The target was a pyridoxamine 5'-phosphate oxidase-related FMN-binding protein from the Terrabacteria group, possibly a single domain of it.

Target sequence: MQEDRMALRRWLERHADRLYAYLTTVGRRTGRPHRIEIWFAVADGRVYLLSGGRDRSDWVRNIRANPQVTLELGGEVHTGKARVLQPDTAEDQLARRLLVEKYRRGGELDEWGRTSLPIVIEFEGVS

Starting binder sequence: MSPRRRRYRELIEAAFKLRKRKEVEGLAESKDPKVRKAAAQFLLAYHDSQQLVSDDDSDDEDDEDEIEEPFEELMEYMENVEELLR

Structure prediction before any mutation:
Amino acid sequence: MQEDRMALRRWLERHADRLYAYLTTVGRRTGRPHRIEIWFAVADGRVYLLSGGRDRSDWVRNIRANPQVTLELGGEVHTGKARVLQPDTAEDQLARRLLVEKYRRGGELDEWGRTSLPIVIEFEGVS
Amino acid sequence: MSPRRRRYRELIEAAFKLRKRKEVEGLAESKDPKVRKAAAQFLLAYHDSQQLVSDDDSDDEDDEDEIEEPFEELMEYMENVEELLR
Repeated sequence: MQEDRMALRRWLERHADRLYAYLTTVGRRTGRPHRIEIWFAVADGRVYLLSGGRDRSDWVRNIRANPQVTLELGGEVHTGKARVLQPDTAEDQLARRLLVEKYRRGGELDEWGRTSLPIVIEFEGVS
Repeated sequence: MSPRRRRYRELIEAAFKLRKRKEVEGLAESKDPKVRKAAAQFLLAYHDSQQLVSDDDSDDEDDEDEIEEPFEELMEYMENVEELLR
């Protein structure tokens, strides 16, 4: 159990500098898996995402209907649970900061970071 | 157009978007700040385009839907990058 949590944390830390992860959500009407390529950030054994389309993005609508997701990162796939972060919390601010800092690269991401909907993926440790 | 030809066209378009994305990822490391900014704009637009396609609203994997608007937007941003490199 403790070793499994360390393995998950090492997996995330090993690949935190990659540009893309692949998120699979469950289709809210069909129940089918839907895999997308997505920007992500890692902190504290969690993965943070931002949705520029907010609640209108299909992957967010799918998550609200079924929070169970899988994330492929660095060739490994693990199941987690996604949830929308509460506004004006420390975690909300962290998610926005992490994503903007990672992907800014000389561009202008402040508006995207401020207006997007932040999501966290929590990975269940093996019990 | 046959279902197989349409599927191949979709795969070709996806591969094309991927090639352009990889070129622009390299440009995001440019020493020229105008090039970096244009590359970042393209990469954000590319990222957003991946999130706007409704997969649950279309059972029609075989019929051609016109997806010109998202593709044209990406090509417009790519043209901006290319102009800066000339």

All structures and binding effects described here were predicted computationally, and none is an experimental finding.

## Variant 1

L43Y/D55E was predicted to be strongly deleterious relative to the starting design, which remained the running best. Binder Leu43, in helix 2, had grazed target Tyr20, Trp39 and Arg105, while binder loop residue Asp55 had hydrogen-bonded to target His34. The variant could not be placed reliably on the target. Tyrosine may have been too bulky, but neither mutation was tested alone.

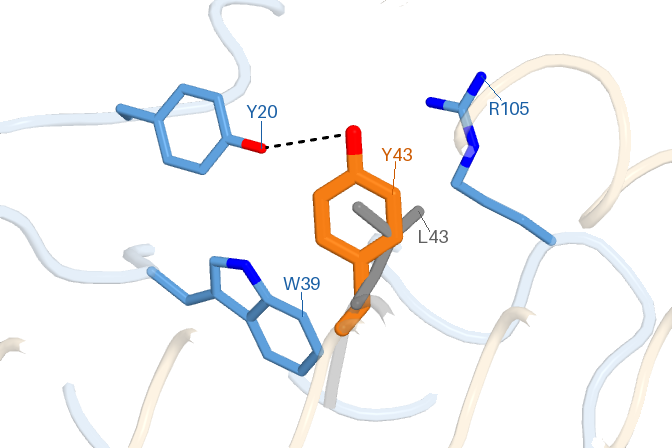
L43Y, with the old side chain in gray, the new one in orange, and target Tyr20, Trp39 and Arg105 in blue. The close-ups each come from a single predicted structure, whose polar contacts are dashed; the text follows the consensus of the predictions, so the two can differ.

## Variant 2

D55G was predicted to be neutral and was not kept. Glycine gave up the hydrogen bond and packing with target His34, and binder Ser54 lost its backbone hydrogen bond to target Asp58. These loop contacts apparently contributed little.

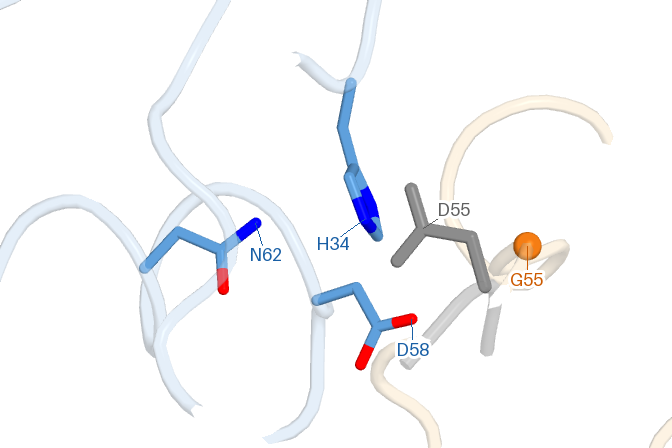
D55G beside target His34, Asp58 and Asn62.

## Variant 3

The prediction for R21L/K37P was deleterious. Binder Arg21, in helix 1, had rested against target Tyr20 and formed a salt bridge with target Glu37; binder Lys37 had only skimmed target Gly106 and Gly107. No dependable complex emerged. Leucine cannot form a salt bridge, and proline may also have disturbed helix 2.

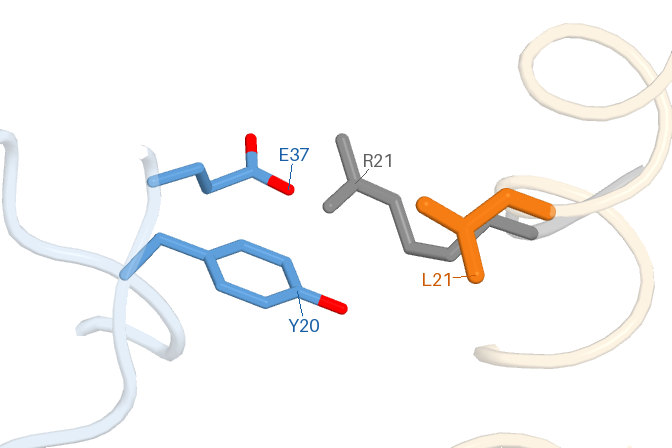
R21L near target Tyr20 and Glu37.

## Variant 4

R21L/D55E was also predicted to be deleterious, with an uncertain binding geometry. A second setback, this time without proline, suggested that binder Arg21 mattered, although lengthening binder Asp55 beside target His34 could have contributed.

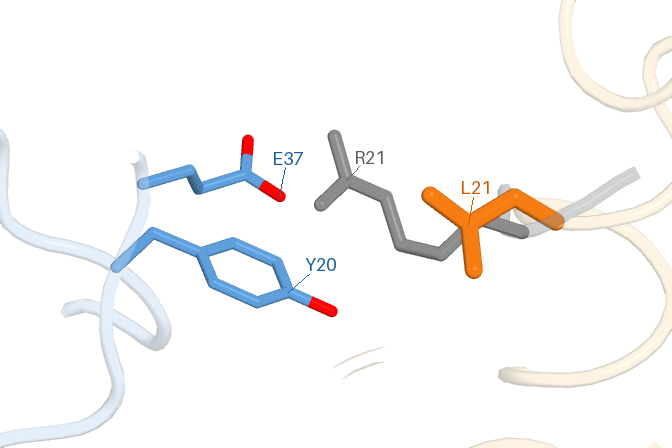
R21L with target Tyr20 and Glu37.

## Variant 5

A40Y came out as neutral in the prediction and was set aside. In helix 2, tyrosine packed against target Arg105, which alanine had scarcely reached. Binder Asp55 gained contacts with target Arg28, Asp58 and Asn62, but binder Arg21 lost its packing against target Tyr20, so gains and losses may have cancelled.

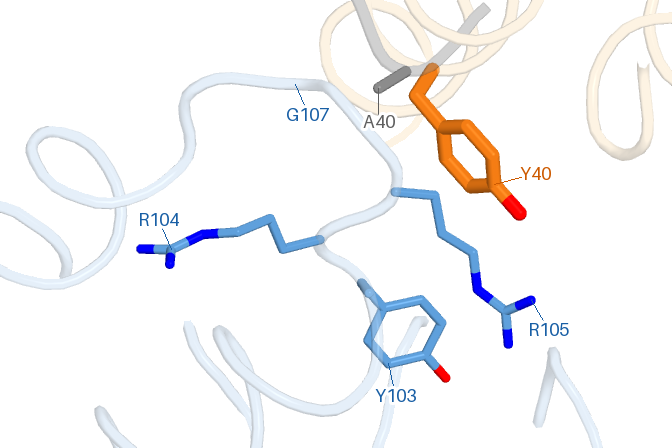
A40Y among target Tyr103, Arg104, Arg105 and Gly107.

## Variant 6

A deleterious effect was predicted for Y46E. Binder Tyr46, in helix 2, had lain just within reach of target Glu37. No reliable complex was obtained, but repulsion between neighboring carboxylates was a plausible cause.

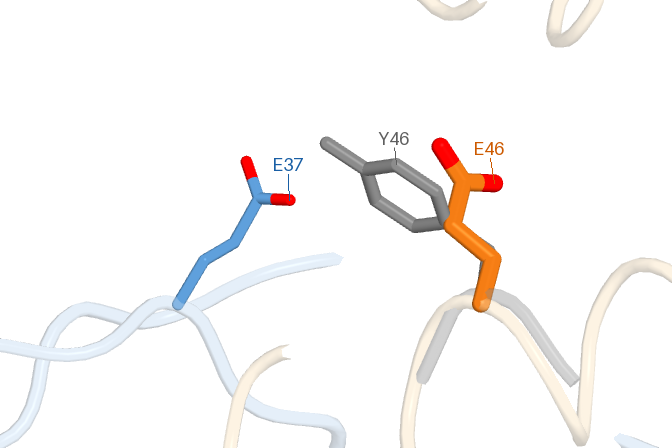
Y46E next to target Glu37.

## Variant 7

L44M/Q51G was predicted to be beneficial and became the running best. In helix 2, binder Met44 kept leucine's hydrophobic packing against target Leu109 and Trp112, though not Trp39. Binder Gln51 had leaned on target Trp59; glycine instead made a backbone-to-backbone hydrogen bond with target Asp58, perhaps because removing the side chain let the chains approach.

Binder Glu25 also gained a salt bridge to target Arg105, and binder Tyr46 a hydrogen bond to target Glu37, while binder His47 lost its bond to the backbone of target Trp39. Neither mutation could be credited alone, and both were carried forward.

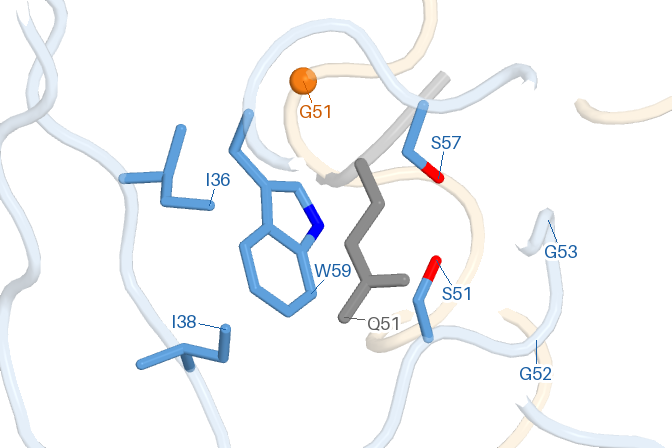
Q51G amid target residues including Ile36, Ile38, Ser57 and Trp59.

## Variant 8

Against the new running best, Y77R was predicted to be strongly deleterious. Binder Tyr77, in helix 3, had no persistent target contact, so the contacts did not explain why the variant lacked a reliable placement. The aromatic ring may have supported the binder's own fold.

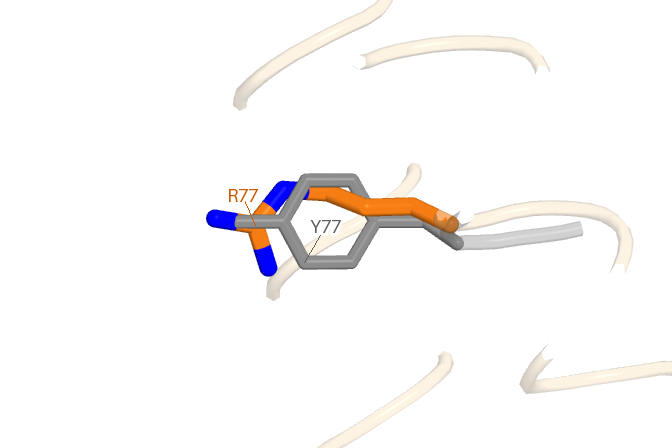
Y77R, with no target residue near enough to be shown.

## Variant 9

For H47Q/V53M, the predicted effect was deleterious. Binder His47, in helix 2, had packed against target Ile38 and Trp39, and glutamine retained only Trp39. Binder Met53, like valine, hardly touched target Asp58. New packing appeared elsewhere, but the loss of the links from binder Glu25 to target Arg105 and binder Tyr46 to target Glu37 may have outweighed it.

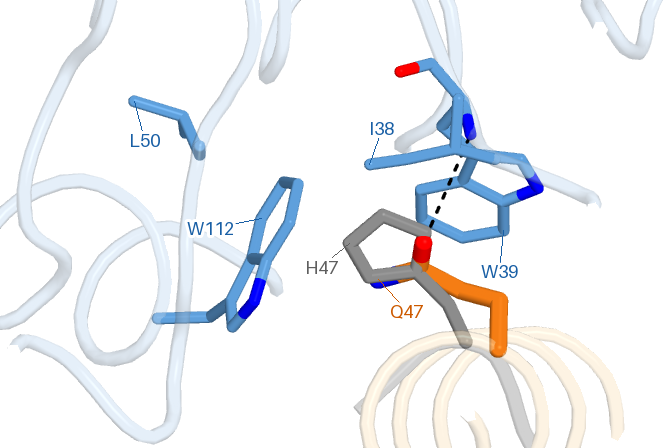
H47Q facing target Ile38, Trp39, Leu50 and Trp112.

## Variant 10

E29Y/L52R was predicted to be deleterious. Binder Tyr29, in helix 1, packed against target Arg105, which glutamate had only brushed, while binder Arg52 made merely glancing contacts from the loop. Removing a negative charge near that target arginine may have cost something, as may the lost bond between binder Tyr46 and target Glu37.

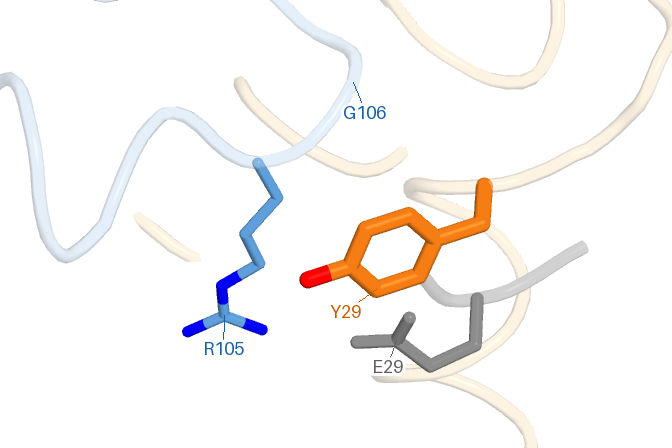
E29Y alongside target Arg105 and Gly106.

## Variant 11

The pair M44Q/H47W was deleterious in the prediction. Binder Gln44 still lay against target Leu109 and Trp112, a hydrophobic surface probably ill suited to an amide. Binder Trp47 kept target Trp39 and reached Tyr20 and Glu37 but left Ile38. Despite new salt bridges elsewhere, binder Glu25 and Tyr46 lost their respective links to target Arg105 and Glu37.

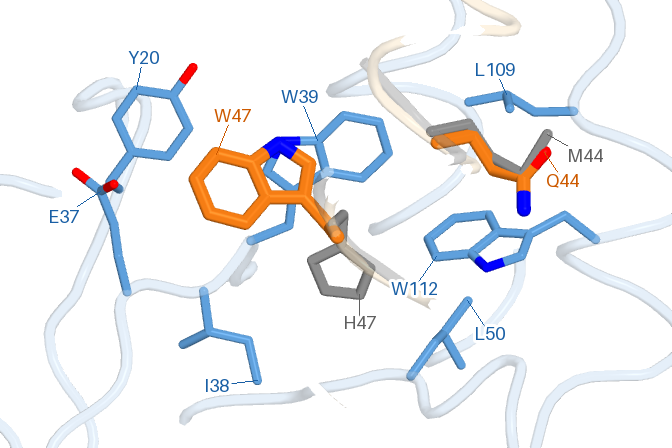
M44Q/H47W with target residues including Tyr20, Ile38, Trp39, Leu109 and Trp112.

## Variant 12

A40G/S54K was predicted to be deleterious. Binder Lys54 replaced serine's light loop contacts with a salt bridge to target Asp58 and a hydrogen bond to the backbone of target Arg56, and nearby loop residues gained contacts too. These gains did not explain the outcome. Glycine at binder position 40 may have destabilized helix 2.

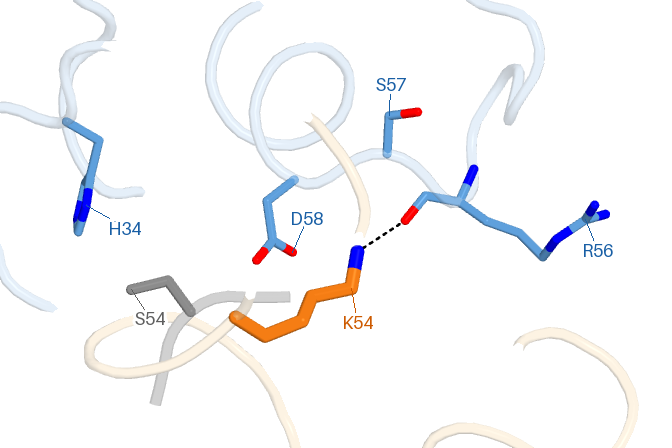
S54K near target His34, Arg56, Ser57 and Asp58.

## Variant 13

R21K had a deleterious predicted effect. Lysine preserved the salt bridge to target Glu37 but lost the packing against target Tyr20, and the links from binder Glu25 to target Arg105 and binder Tyr46 to target Glu37 disappeared. Charge alone thus seemed insufficient: arginine's flat guanidinium group can lie against a ring while pairing with a carboxylate.

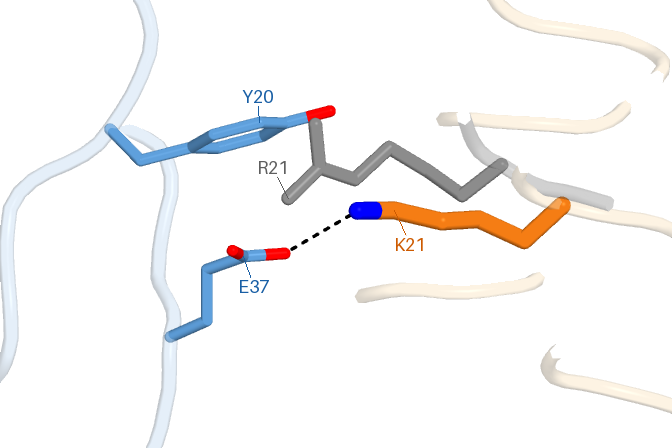
R21K beside target Tyr20 and Glu37.

## Variant 14

D48I was predicted to be strongly deleterious. Binder Asp48, in helix 2, had hydrogen-bonded to target Trp112 and the backbone of target Gly52. Isoleucine can make neither bond, which probably explained why no convincing complex formed.

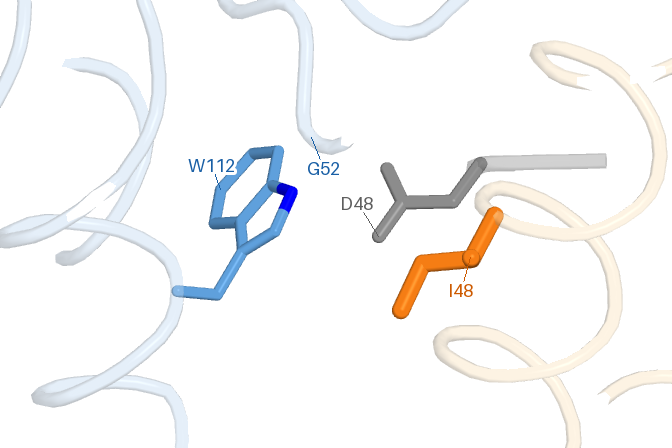
D48I near target Gly52 and Trp112.

## Variant 15

With H47Q/S58G, the prediction was deleterious. Binder Gln47 again lost the packing against target Ile38, while binder Gly58, like serine, only grazed target Arg29. Binder Leu43 and Met44 gained packing against target Trp39, but this apparently did not compensate, and the bond from binder Tyr46 to target Glu37 was lost once more.

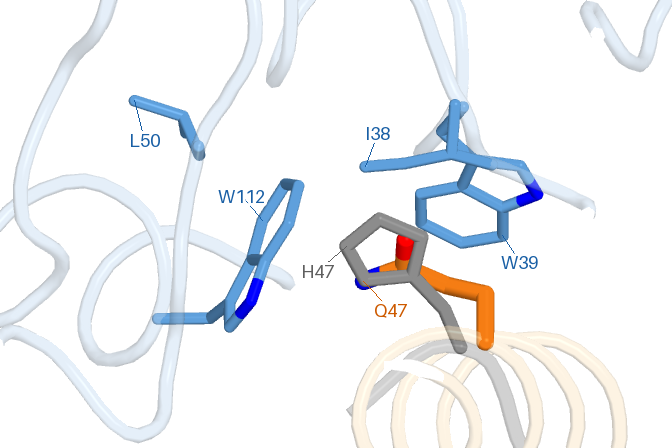
H47Q with target Ile38, Trp39, Leu50 and Trp112.

## Variant 16

The charge reversal D56K was predicted to be deleterious. Binder Asp56 had sat loosely by target Thr30, Arg32 and His34, whereas lysine held no lasting contact, possibly because that arginine repelled it. Binder Glu25 also lost its salt bridge to target Arg105.

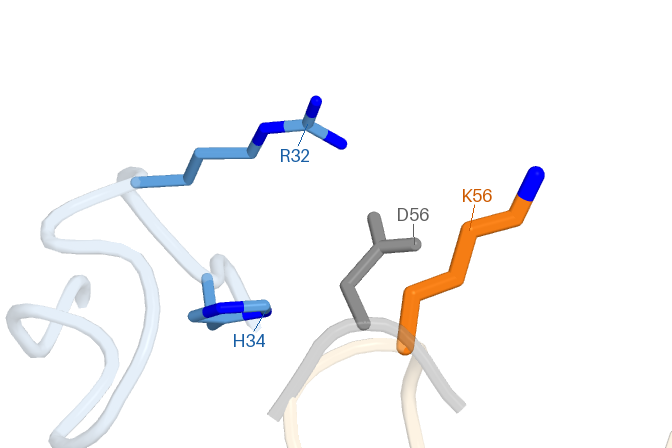
D56K near target Arg32 and His34.

## Variant 17

D57E was predicted to be beneficial and was carried into the running best. Binder Asp57 had made no stable contact from the loop. Glutamate nestled against target Gly27, Arg29, Thr30 and His34, hydrogen-bonding to the target backbone at Arg28, Arg29 and Thr30 and also to the Thr30 and His34 side chains. One extra methylene apparently brought the carboxylate within reach of this target loop. Binder Asp56 also gained a salt bridge to target Arg32, and binder Glu25 packed against target Leu19.

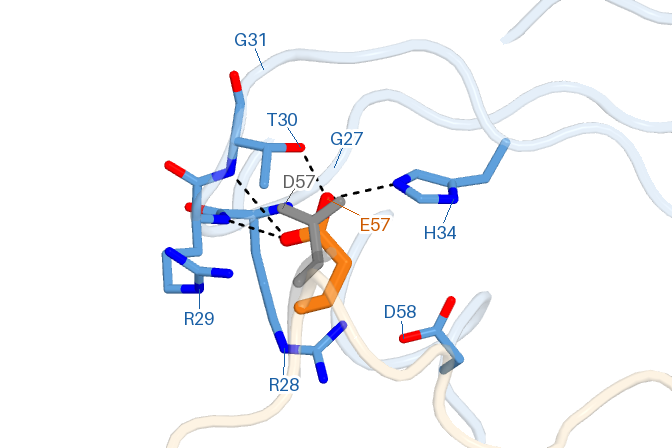
D57E with target residues including Gly27, Arg28, Arg29, Thr30 and His34.

## Variant 18

For Q50Y/E66W, a strongly deleterious effect was predicted. Binder Gln50, in helix 2, had packed against target Ile36 and hydrogen-bonded to the backbone of target Glu37. Binder Glu66, in helix 3, had formed a salt bridge with target Arg56. The variant had no trustworthy placement; either aromatic residue could have removed a polar anchor or crowded the interface.

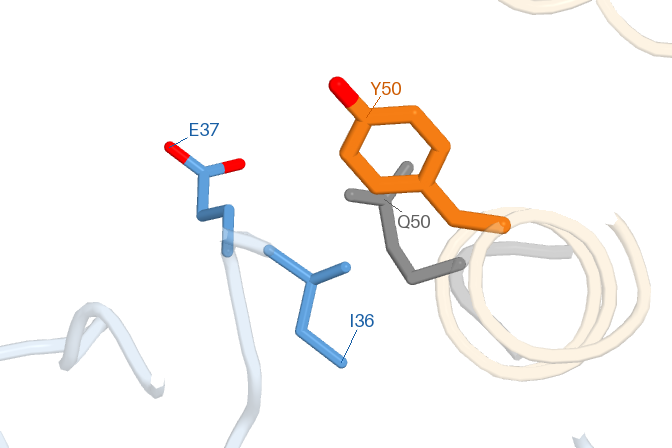
Q50Y beside target Ile36 and Glu37.

## Variant 19

H47Q/P70R was predicted to be beneficial, and both mutations were kept. Binder Gln47 gave up histidine's contact with target Trp112 but retained target Ile38 and Trp39 and added a hydrogen bond to the Trp39 backbone. Binder Arg70 only brushed target Gly53, though replacing a proline that had no steady contact may have improved helix 3. Binder Asp63 gained a salt bridge to target Arg56, and binder Asp48 packed against target Gly52.

H47Q had twice appeared in deleterious variants, both of which lost the packing against target Ile38 and the hydrogen bond from binder Tyr46. Its effect may therefore have depended on context, or P70R may have supplied the benefit.

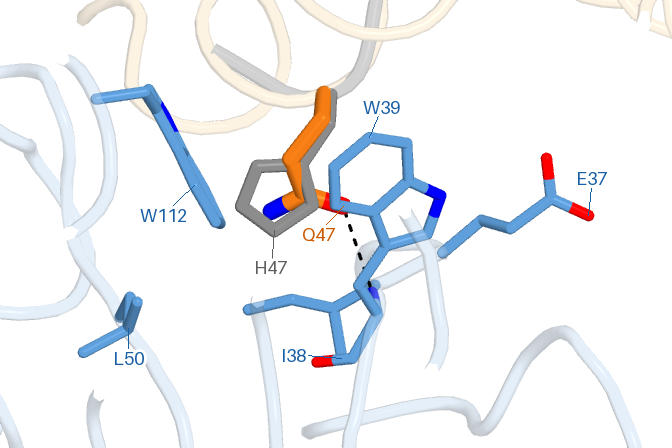
H47Q among target Glu37, Ile38, Trp39, Leu50 and Trp112.

## The final design

Variant 19 was the best overall. It carried L44M/H47Q/Q51G/D57E/P70R and was predicted to be far better than the starting design, with a confidently modelled interface.

Final sequence: MSPRRRRYRELIEAAFKLRKRKEVEGLAESKDPKVRKAAAQFLMAYQDSQGLVSDDESDDEDDEDEIEERFEELMEYMENVEELLR

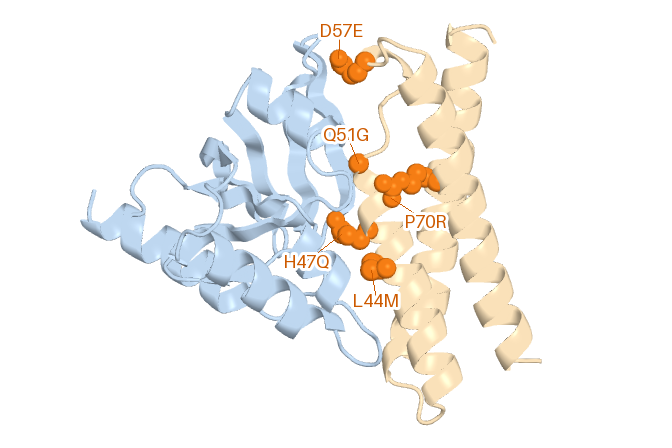
The final complex, with the target in pale blue, the binder in pale orange and the mutated side chains as orange spheres.

The predictions favored an interface centered on binder helix 2: a hydrophobic side chain at 44 against target Leu109 and Trp112, tyrosine at 46 bonding to target Glu37, and aspartate at 48 bonding to target Gly52 and Trp112. Binder Gln47, Gln50 and Gly51 engaged the target backbone, although mutations at 44, 47, 50 and 51 were never isolated. In helix 1, binder Arg21 suited target Tyr20 and Glu37, and binder Glu25 suited target Tyr20 and Arg105.

Farther along the binder, the predictions favored acidic residues: a glutamate at 57 long enough to reach the target's Arg28–Thr30 backbone, and carboxylates at 56, 59, 63 and 66 facing target Arg32, Arg56 and Arg61. They disfavored lysine at binder positions 21 and 56, glutamate at 46, isoleucine at 48, aromatic residues at 50 and 66 together, and arginine at 77. Added contacts generally brought no predicted benefit when the link between binder Tyr46 and target Glu37 was lost.